# Mutational analysis of a minibinder against a HotDog ACOT-type domain

## The starting design and its pose

The starting design is an 80-residue, four-helix minibinder that lies across a helix, neighbouring strands and a loop of its target, a HotDog ACOT-type domain-containing protein from the PVC group.

Target sequence: MKTYGHHIIVRQEHLNQYGYLFGGHVLSVIDGLAYIASVRTFPGRNFVTRAIEHAEFMAPARLGDLIEFQFGVERVGITSVVVRVKMFVRCGSCKGTGNLSFDGKIVMVCVDAEGCPVPVERRPAK

Starting design: GASDLSEEEIQEIFRKRPENGARLIEILAKAKKGEISPELLKEWRDIFTNPGAGLAYALAMNDPELKKIVELLQRLAKAQ

Computed backbone of the complex, before any changes:
């Protein structure tokens, strides 16, 4: 399966009361990336987020940190896909490998216009 | 590899999915009160045609009461 990359820089407006990147904002970005991986892999389909199967938050991110996401479809079911998302954090002035700070599996369900699950893969009839 | 989505399209997805999530919650709140109209069902369908709802949908499906309302709206929207 194809792996994609995405980068952001931690900004003041995304910090919680302790000066760390707000977990809710991180999850919102991860959700968007899971959607992007799904529609890039299955063009013309639409997806909703059904579940987070596995999620580990490991290290905090602070103002000015560089965040790198690596993500892609890991598994394809009948009406669902599983997107693996990894997040790496490094300080802007640091050399070396960023620290893994999130690793999770996001279940996306392919849906029709009424929000009902439909097959991910196109069928010739109907 | 190469991307089929522009940076503008990616940023719109990041913007719209949380907005659709908020819209989903509002629709579910109205439906919980019994305020289900053809206009509400049109708004329900709109959520699933414009990058869809994200985490709010997952959270709703993990609440037994909200899940029943989601399933009701799915059935009612199909009947229209």
């Amino acid at each position: 399966m194809k792996t994609y990359g995405h980068h952001i820089i931690v900004r003041q407006e995304h910090l919680n009361q302790y000066g760390y990147l707000f977990g809710g904002h991180v999850l919102s970005v991860i959700d968007g990336l899971a959607y992007i991986a799904s529609v890039r892999t299955f063009p013309g389909r639409n997806f909703v987020t059904r579940a987070i199967e596995h999620a580990e938050f490991m290290a905090p991110a602070r103002l000015g940190d560089l965040i790198e996401f690596q993500f892609g479809v890991e598994r394809v079911g009948i009406t669902s896909v599983v997107v693996r998302v990894k997040m790496f954090v490094r300080c802007g002035s640091c050399k070396g490998t960023g620290n893994l700070s999130f690793d999770g599996k996001i279940v996306m369900v392919c849906v029709d216009a009424e929000g009902c699950p439909v097959p991910v893969e196109r069928r010739p009839a109907k | 590899g190469a991307s089929d989505l522009s940076e503008e399209e990616i940023q719109e997805i990041f913007r719209k999915r949380p907005e659709n999530g908020a819209r989903l919650i509002e629709i579910l709140a109205k439906a919980k009160k019994g305020e289900i109209s053809p206009e509400l069902l049109k708004e329900w369908r709109d959520i699933f045609t414009n990058p869809g709802a994200g985490l709010a949908y997952a959270l709703a499906m993990n609440d037994p009461e909200l899940k029943k309302i989601v399933e009701l709206l799915q059935r009612l929207a199909k009947a229209q």

On one side of the interface, binder L5, I10, I13 and F14 cover a largely nonpolar stretch of the target helix, from V29 to I36. Nearby, binder R17 forms a salt bridge with target D31, and binder P51 rests against target Y35. The binder's third helix meets the target strand at V48, T49 and R50, while its second and fourth helices engage the target loop from D112 to C116.

Structures and outcomes alike are computational: each verdict comes from a prediction of the interface, not from an assay. Every variant is built on and compared with the parent, the best design up to that point.

## Q11N + A77M

The pair Q11N + A77M underperforms the parent in silico and is discarded. Position 11, in the first helix, has no stable contact with either side chain. In the fourth helix, methionine lies against target E114 as alanine does, but binder F48 and K78 lose their packing on that glutamate, while binder R45 gains contact with target A113. The larger residue may crowd the target loop, although the effects of the two mutations cannot be separated.

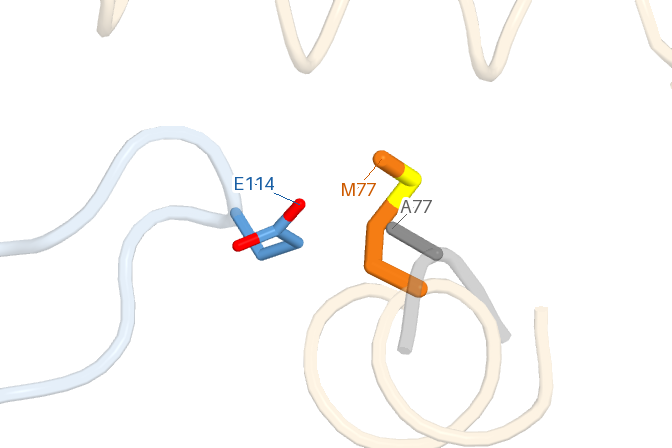
A77M beside target E114, with the old side chain in gray, the new one in orange and target residues in blue. In every panel, a dashed line is a polar contact in that particular model; the text goes by what most predictions agree on, which may be fewer bonds.

## P51M

P51M brings a large predicted loss. The parent's loop proline sits against the ring of target Y35, whereas the methionine variant cannot be placed on the target with confidence. There are thus no new contacts to explain the result, and proline stays.

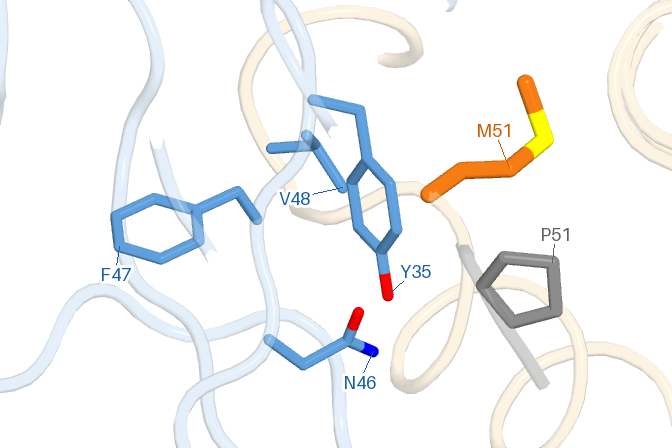
P51M laid onto the parent's pose, with target Y35, N46, F47 and V48.

## P51H

P51H is predicted to be severely damaging in this parent. Again no reliable arrangement of the complex emerges, so it is unclear what becomes of the contact with target Y35. The starting design remains the parent.

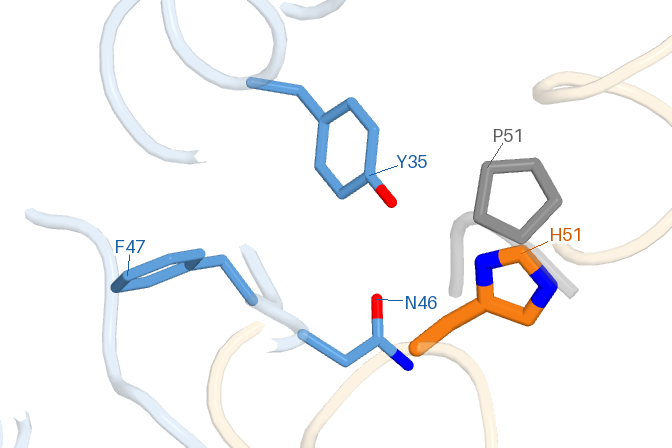
P51H superimposed on the parent's pose, near target Y35, N46 and F47.

## F14I + M61P

Together, F14I + M61P are expected to reduce affinity sharply, and neither is kept. The phenylalanine in the first helix spans target H6, V29, G32 and L33, of which isoleucine reaches only V29. Proline at position 61 gives up methionine's contact with target R50 and, lacking an amide hydrogen, may distort the third helix.

Binder A2, S3 and Q11 find new contacts, but binder R17 loses its hydrogen bond to the target F47 backbone, and binder P51 and L55 leave target Y35 and L27, respectively. Either mutation could underlie this rearrangement.

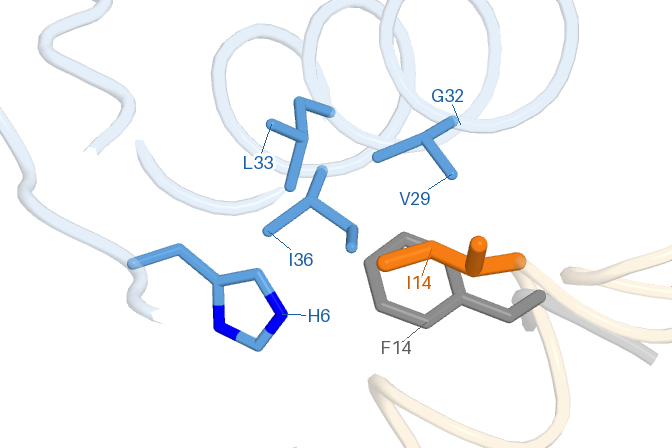
F14I among target H6, V29, G32, L33 and I36.

## P18E

P18E is predicted to be tolerated, with no clear benefit, so the parent stands. Proline in the first helix only grazes target S28, while glutamate forms a hydrogen bond with it. Binder F14 meanwhile loses contact with target H6, which may offset the new bond.

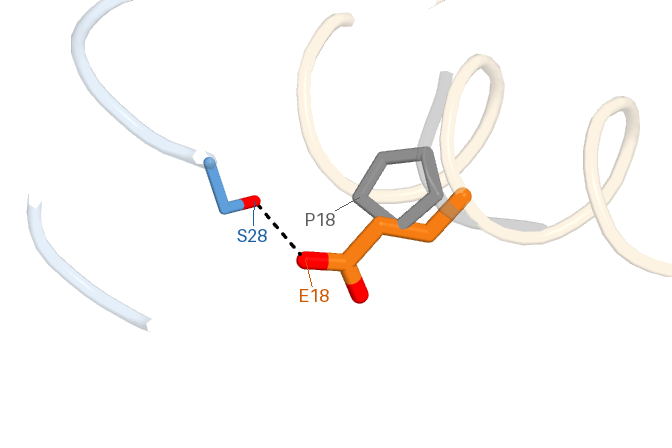
P18E next to target S28.

## F48M

F48M outperforms the parent in silico and is carried forward. In the second helix, phenylalanine contacts target V48 and the loop residues A113, E114 and G115. Methionine retains only the G115 packing and the backbone hydrogen bond to target N46, but the backbone of binder P51 now hydrogen-bonds to target Y35. A flexible side chain may let the adjoining binder loop settle better than a rigid ring does, even though it touches less of the target.

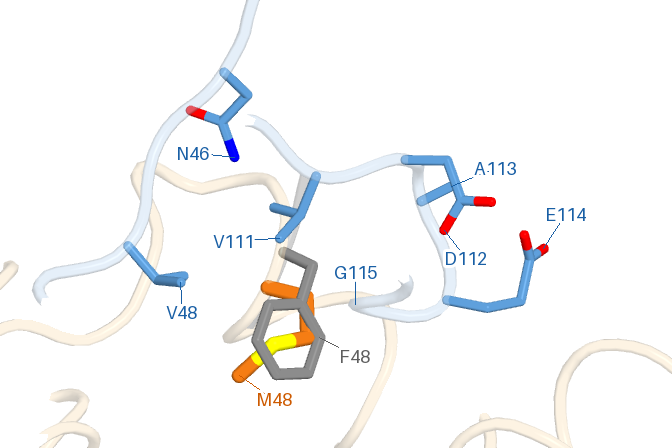
F48M with target N46, V48 and the stretch from V111 to G115.

## I13S + A53S

On the new parent, I13S + A53S produces a large predicted loss and is set aside. Serine 13 still touches target I36 but no longer reaches Y35, leaving less nonpolar cover on the target helix. In the binder loop, serine 53 lacks the main-chain hydrogen bond that alanine makes with target T49. The bonds from binder R17 to target F47 and from binder P51 to target Y35 also disappear. Reduced packing and a shifted loop are both plausible causes.

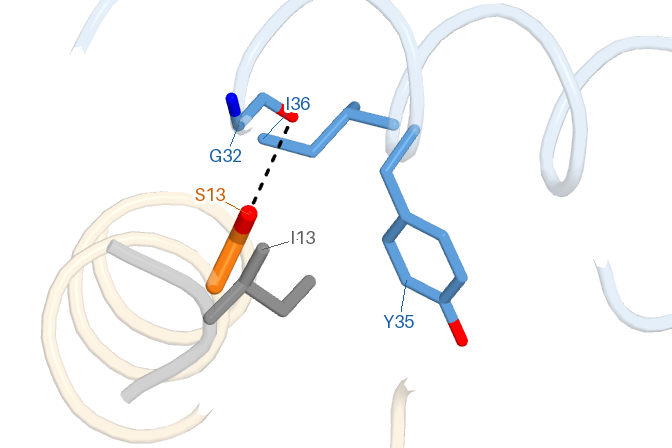
I13S facing target G32, Y35 and I36.

## P18E on the F48M parent

Repeated alongside M48, P18E is again neutral in silico and is not retained. Glutamate both hydrogen-bonds to and packs against target S28, which proline scarcely reaches, but binder F14 leaves target H6 and binder P51 loses its bond to target Y35. A polar contact must compete with water, which may further limit its value.

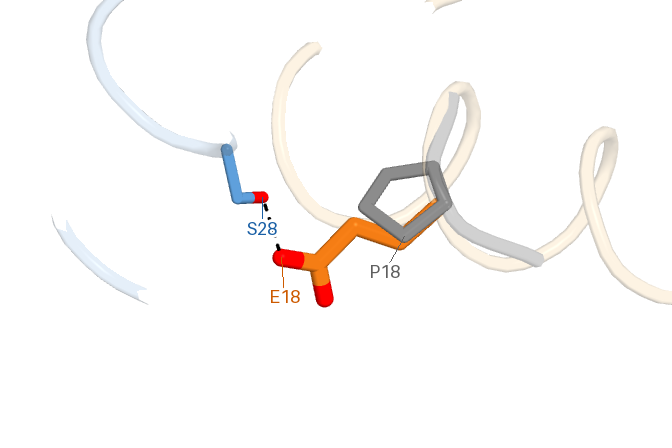
P18E in the F48M background, beside target S28.

## T49A

The binder mutation T49A is expected to leave affinity about the same and is not adopted. Threonine in the second helix rests on target A113, whereas alanine merely brushes target N46, and the hydrogen bond between binder P51 and target Y35 lapses. The threonine's packing appears to contribute little.

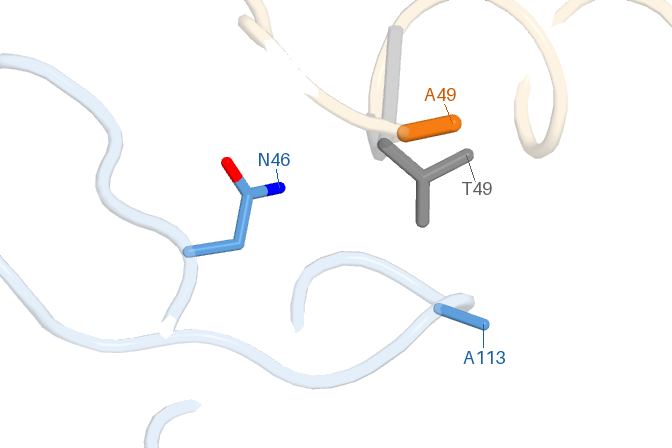
Binder T49A with target N46 and A113.

## K78R

With K78R there is neither a predicted gain nor a loss, and lysine stays. Arginine preserves the salt bridges from the fourth helix to target D112 and E114 but gives up lysine's packing on target E114 and C116. Either positive side chain seems to suit this acidic loop.

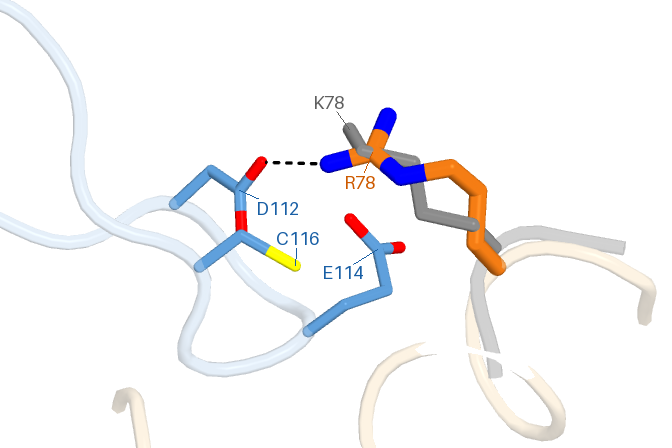
K78R near target D112, E114 and C116.

## Q74R

Q74R matches the parent in silico and does not replace it. Like glutamine, arginine in the fourth helix hydrogen-bonds to the backbone of target G115 and lies against G115 and C116, suggesting that either long hydrogen-bond donor will serve. Elsewhere, target Y35 exchanges binder P51 for binder N50 as its hydrogen-bond partner.

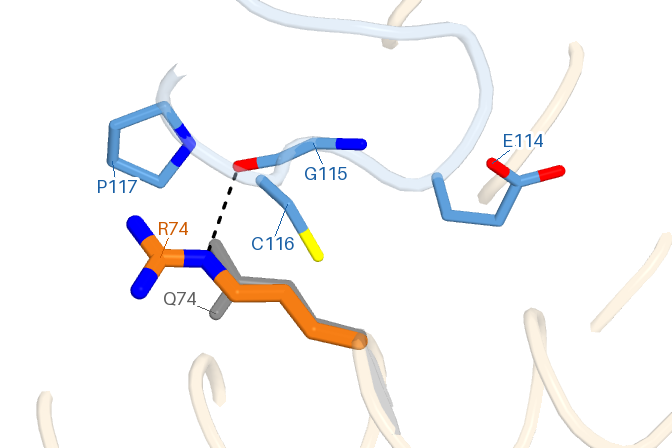
Q74R alongside target E114, G115, C116 and P117.

## F14Y

F14Y is expected to reduce affinity, so phenylalanine is kept. Tyrosine maintains contact with target V29, G32 and L33 and replaces the packing on target H6 with a hydrogen bond. It loses the contact with target I36 that phenylalanine has in this parent, and binder P51 no longer bonds to target Y35. Accommodating the hydroxyl may draw the ring away from its best position on this nonpolar patch.

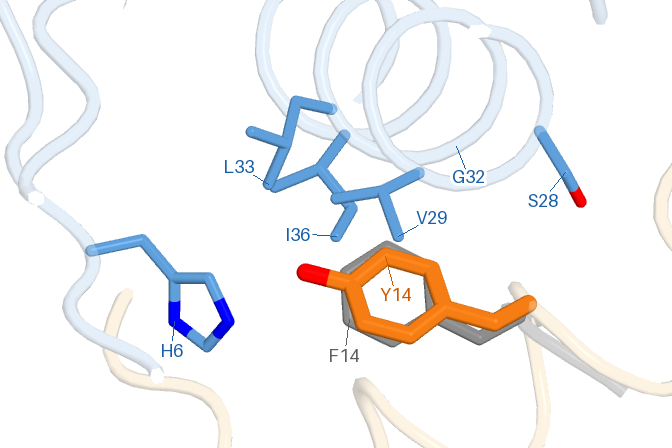
F14Y surrounded by target H6, S28, V29, G32, L33 and I36.

## L5A

The truncation L5A is predicted to be tolerated, leaving the parent in place. Leucine in the binder's N-terminal loop leans on target I36, while alanine only skims target R40. Binder F14 also loses target I36, and the hydrogen bond from binder P51 to target Y35 is absent. Since F14Y shares both losses, they probably do not account for that variant's decline by themselves.

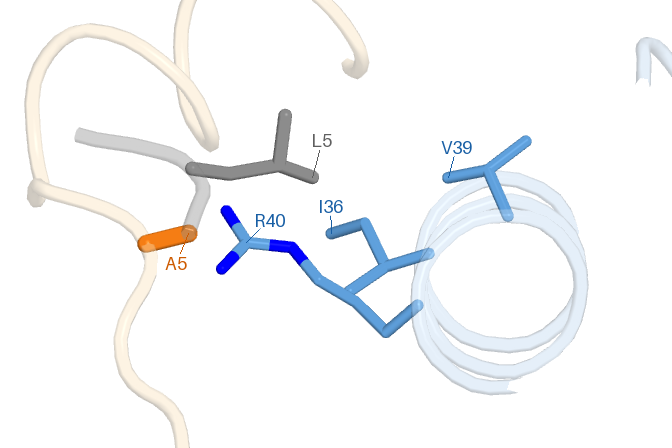
L5A near target I36, V39 and R40.

## R17E + L55K

The combination R17E + L55K is predicted to be highly damaging and is dropped. In the parent, R17 pairs with target D31, lies against Y35 and hydrogen-bonds to target T49 and the F47 backbone, while L55 in the third helix contacts target L27 and D31. The variant has no dependable pose. Glutamate would be expected to repel D31, and lysine brings charge beside the nonpolar L27, but neither effect is tested alone.

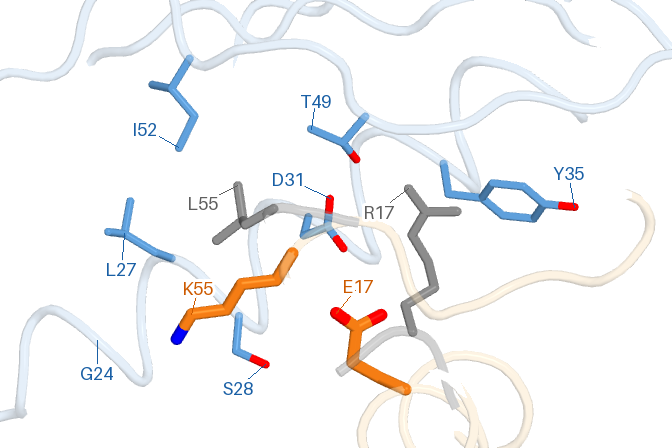
R17E + L55K with target residues including L27, D31, Y35 and T49.

## P51S

P51S performs on a par with the parent in silico and is not taken forward. Serine remains against target Y35, although the backbone hydrogen bond to it is lost. With M48 present, the loop apparently does not depend on proline's rigid ring. The repeated loss of this bond in neutral variants also suggests that it does not fully explain the advantage of F48M.

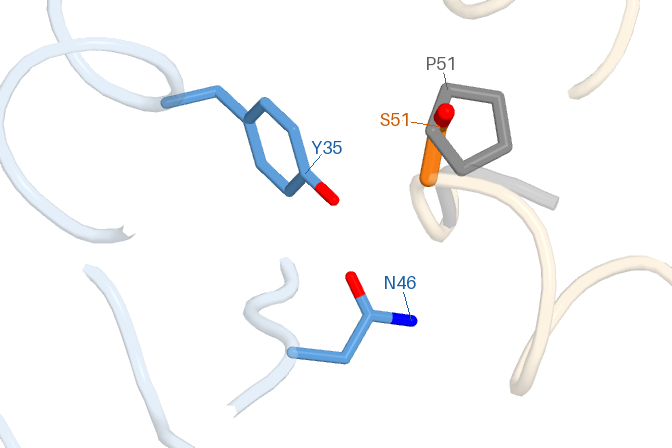
P51S beside target Y35 and N46.

## I13V

No appreciable change in affinity is predicted for I13V, and isoleucine stays. Valine keeps the contacts with target Y35 and I36 and adds G32, while binder P51 loses its hydrogen bond to Y35. A smaller branched, nonpolar residue thus seems sufficient to cover this part of the helix.

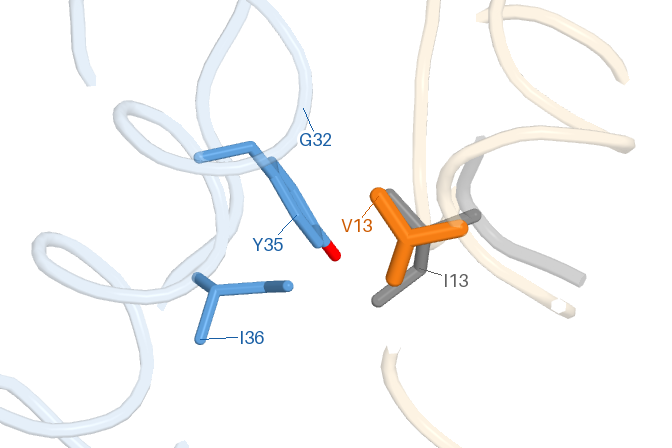
I13V against target G32, Y35 and I36.

## P51H + L59E

P51H + L59E yields a predicted gain and becomes the parent. Histidine, like the proline it replaces, both packs against and hydrogen-bonds to target Y35. Position 59, in the third helix, makes no persistent target contact as leucine or glutamate. Binder S3 and L5 gain packing on target P43 and R40, respectively, while binder R17 loses its bond to target F47 and binder K78 leaves target C116.

P51H alone is severely damaging in the predictions for the starting design, so its effect depends on context. M48, E59 or both may allow histidine to fit, but the contacts do not reveal which, and neither new mutation can be credited alone.

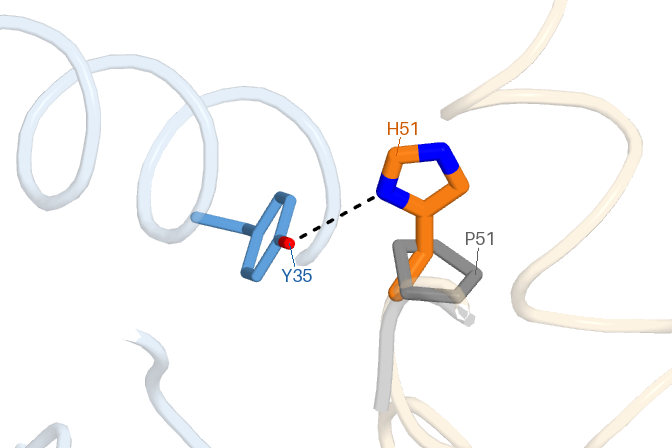
P51H next to target Y35.

## F48M + P51H + L59E: the final design

The best design overall carries F48M + P51H + L59E. It far outperforms the starting design in silico, and its interface is predicted with confidence.

Final design: GASDLSEEEIQEIFRKRPENGARLIEILAKAKKGEISPELLKEWRDIMTNHGAGLAYAEAMNDPELKKIVELLQRLAKAQ

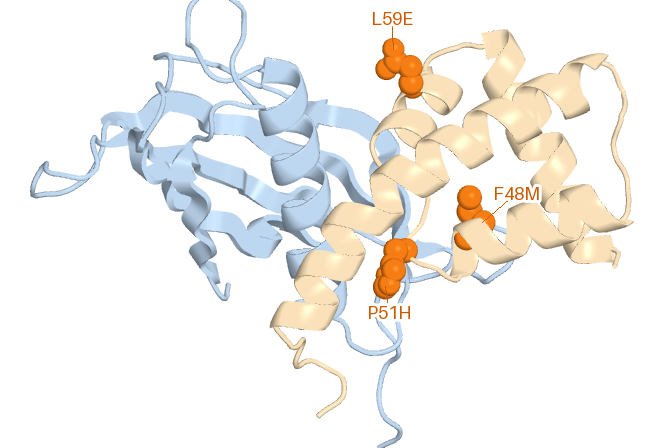
The whole final complex, with the target in pale blue, the binder in pale orange and side chains that differ from the start as orange spheres.

## What the target wants from a binder

Along the target helix, the predictions favor nonpolar cover: phenylalanine at binder position 14 over target V29, G32 and L33, and isoleucine or valine at 13 against target Y35 and I36. The best design also retains arginine at 17 opposite target D31, leucine at 55 on target L27, methionine at 61 on target R50, and a main-chain hydrogen bond from binder A58 to target T49, although none of these is probed individually.

At the target's acidic loop, the predictions favor methionine over phenylalanine at binder position 48, and accept glutamine or arginine at 74 and lysine or arginine at 78. Beside target Y35, binder position 51 takes proline or serine in the M48 background, and the best result has histidine there together with M48 and E59. Binder positions 5, 18 and 49 tolerate the substitutions tried.

The changes to avoid are a tyrosine hydroxyl at 14 and methionine or histidine at 51 in the otherwise unchanged starting design. The pairs F14I + M61P, I13S + A53S and R17E + L55K are strongly disfavored, and Q11N + A77M less so. Overall, the predictions favor preserving nonpolar fit and complementary charge, while an added hydrogen bond does not by itself bring a gain.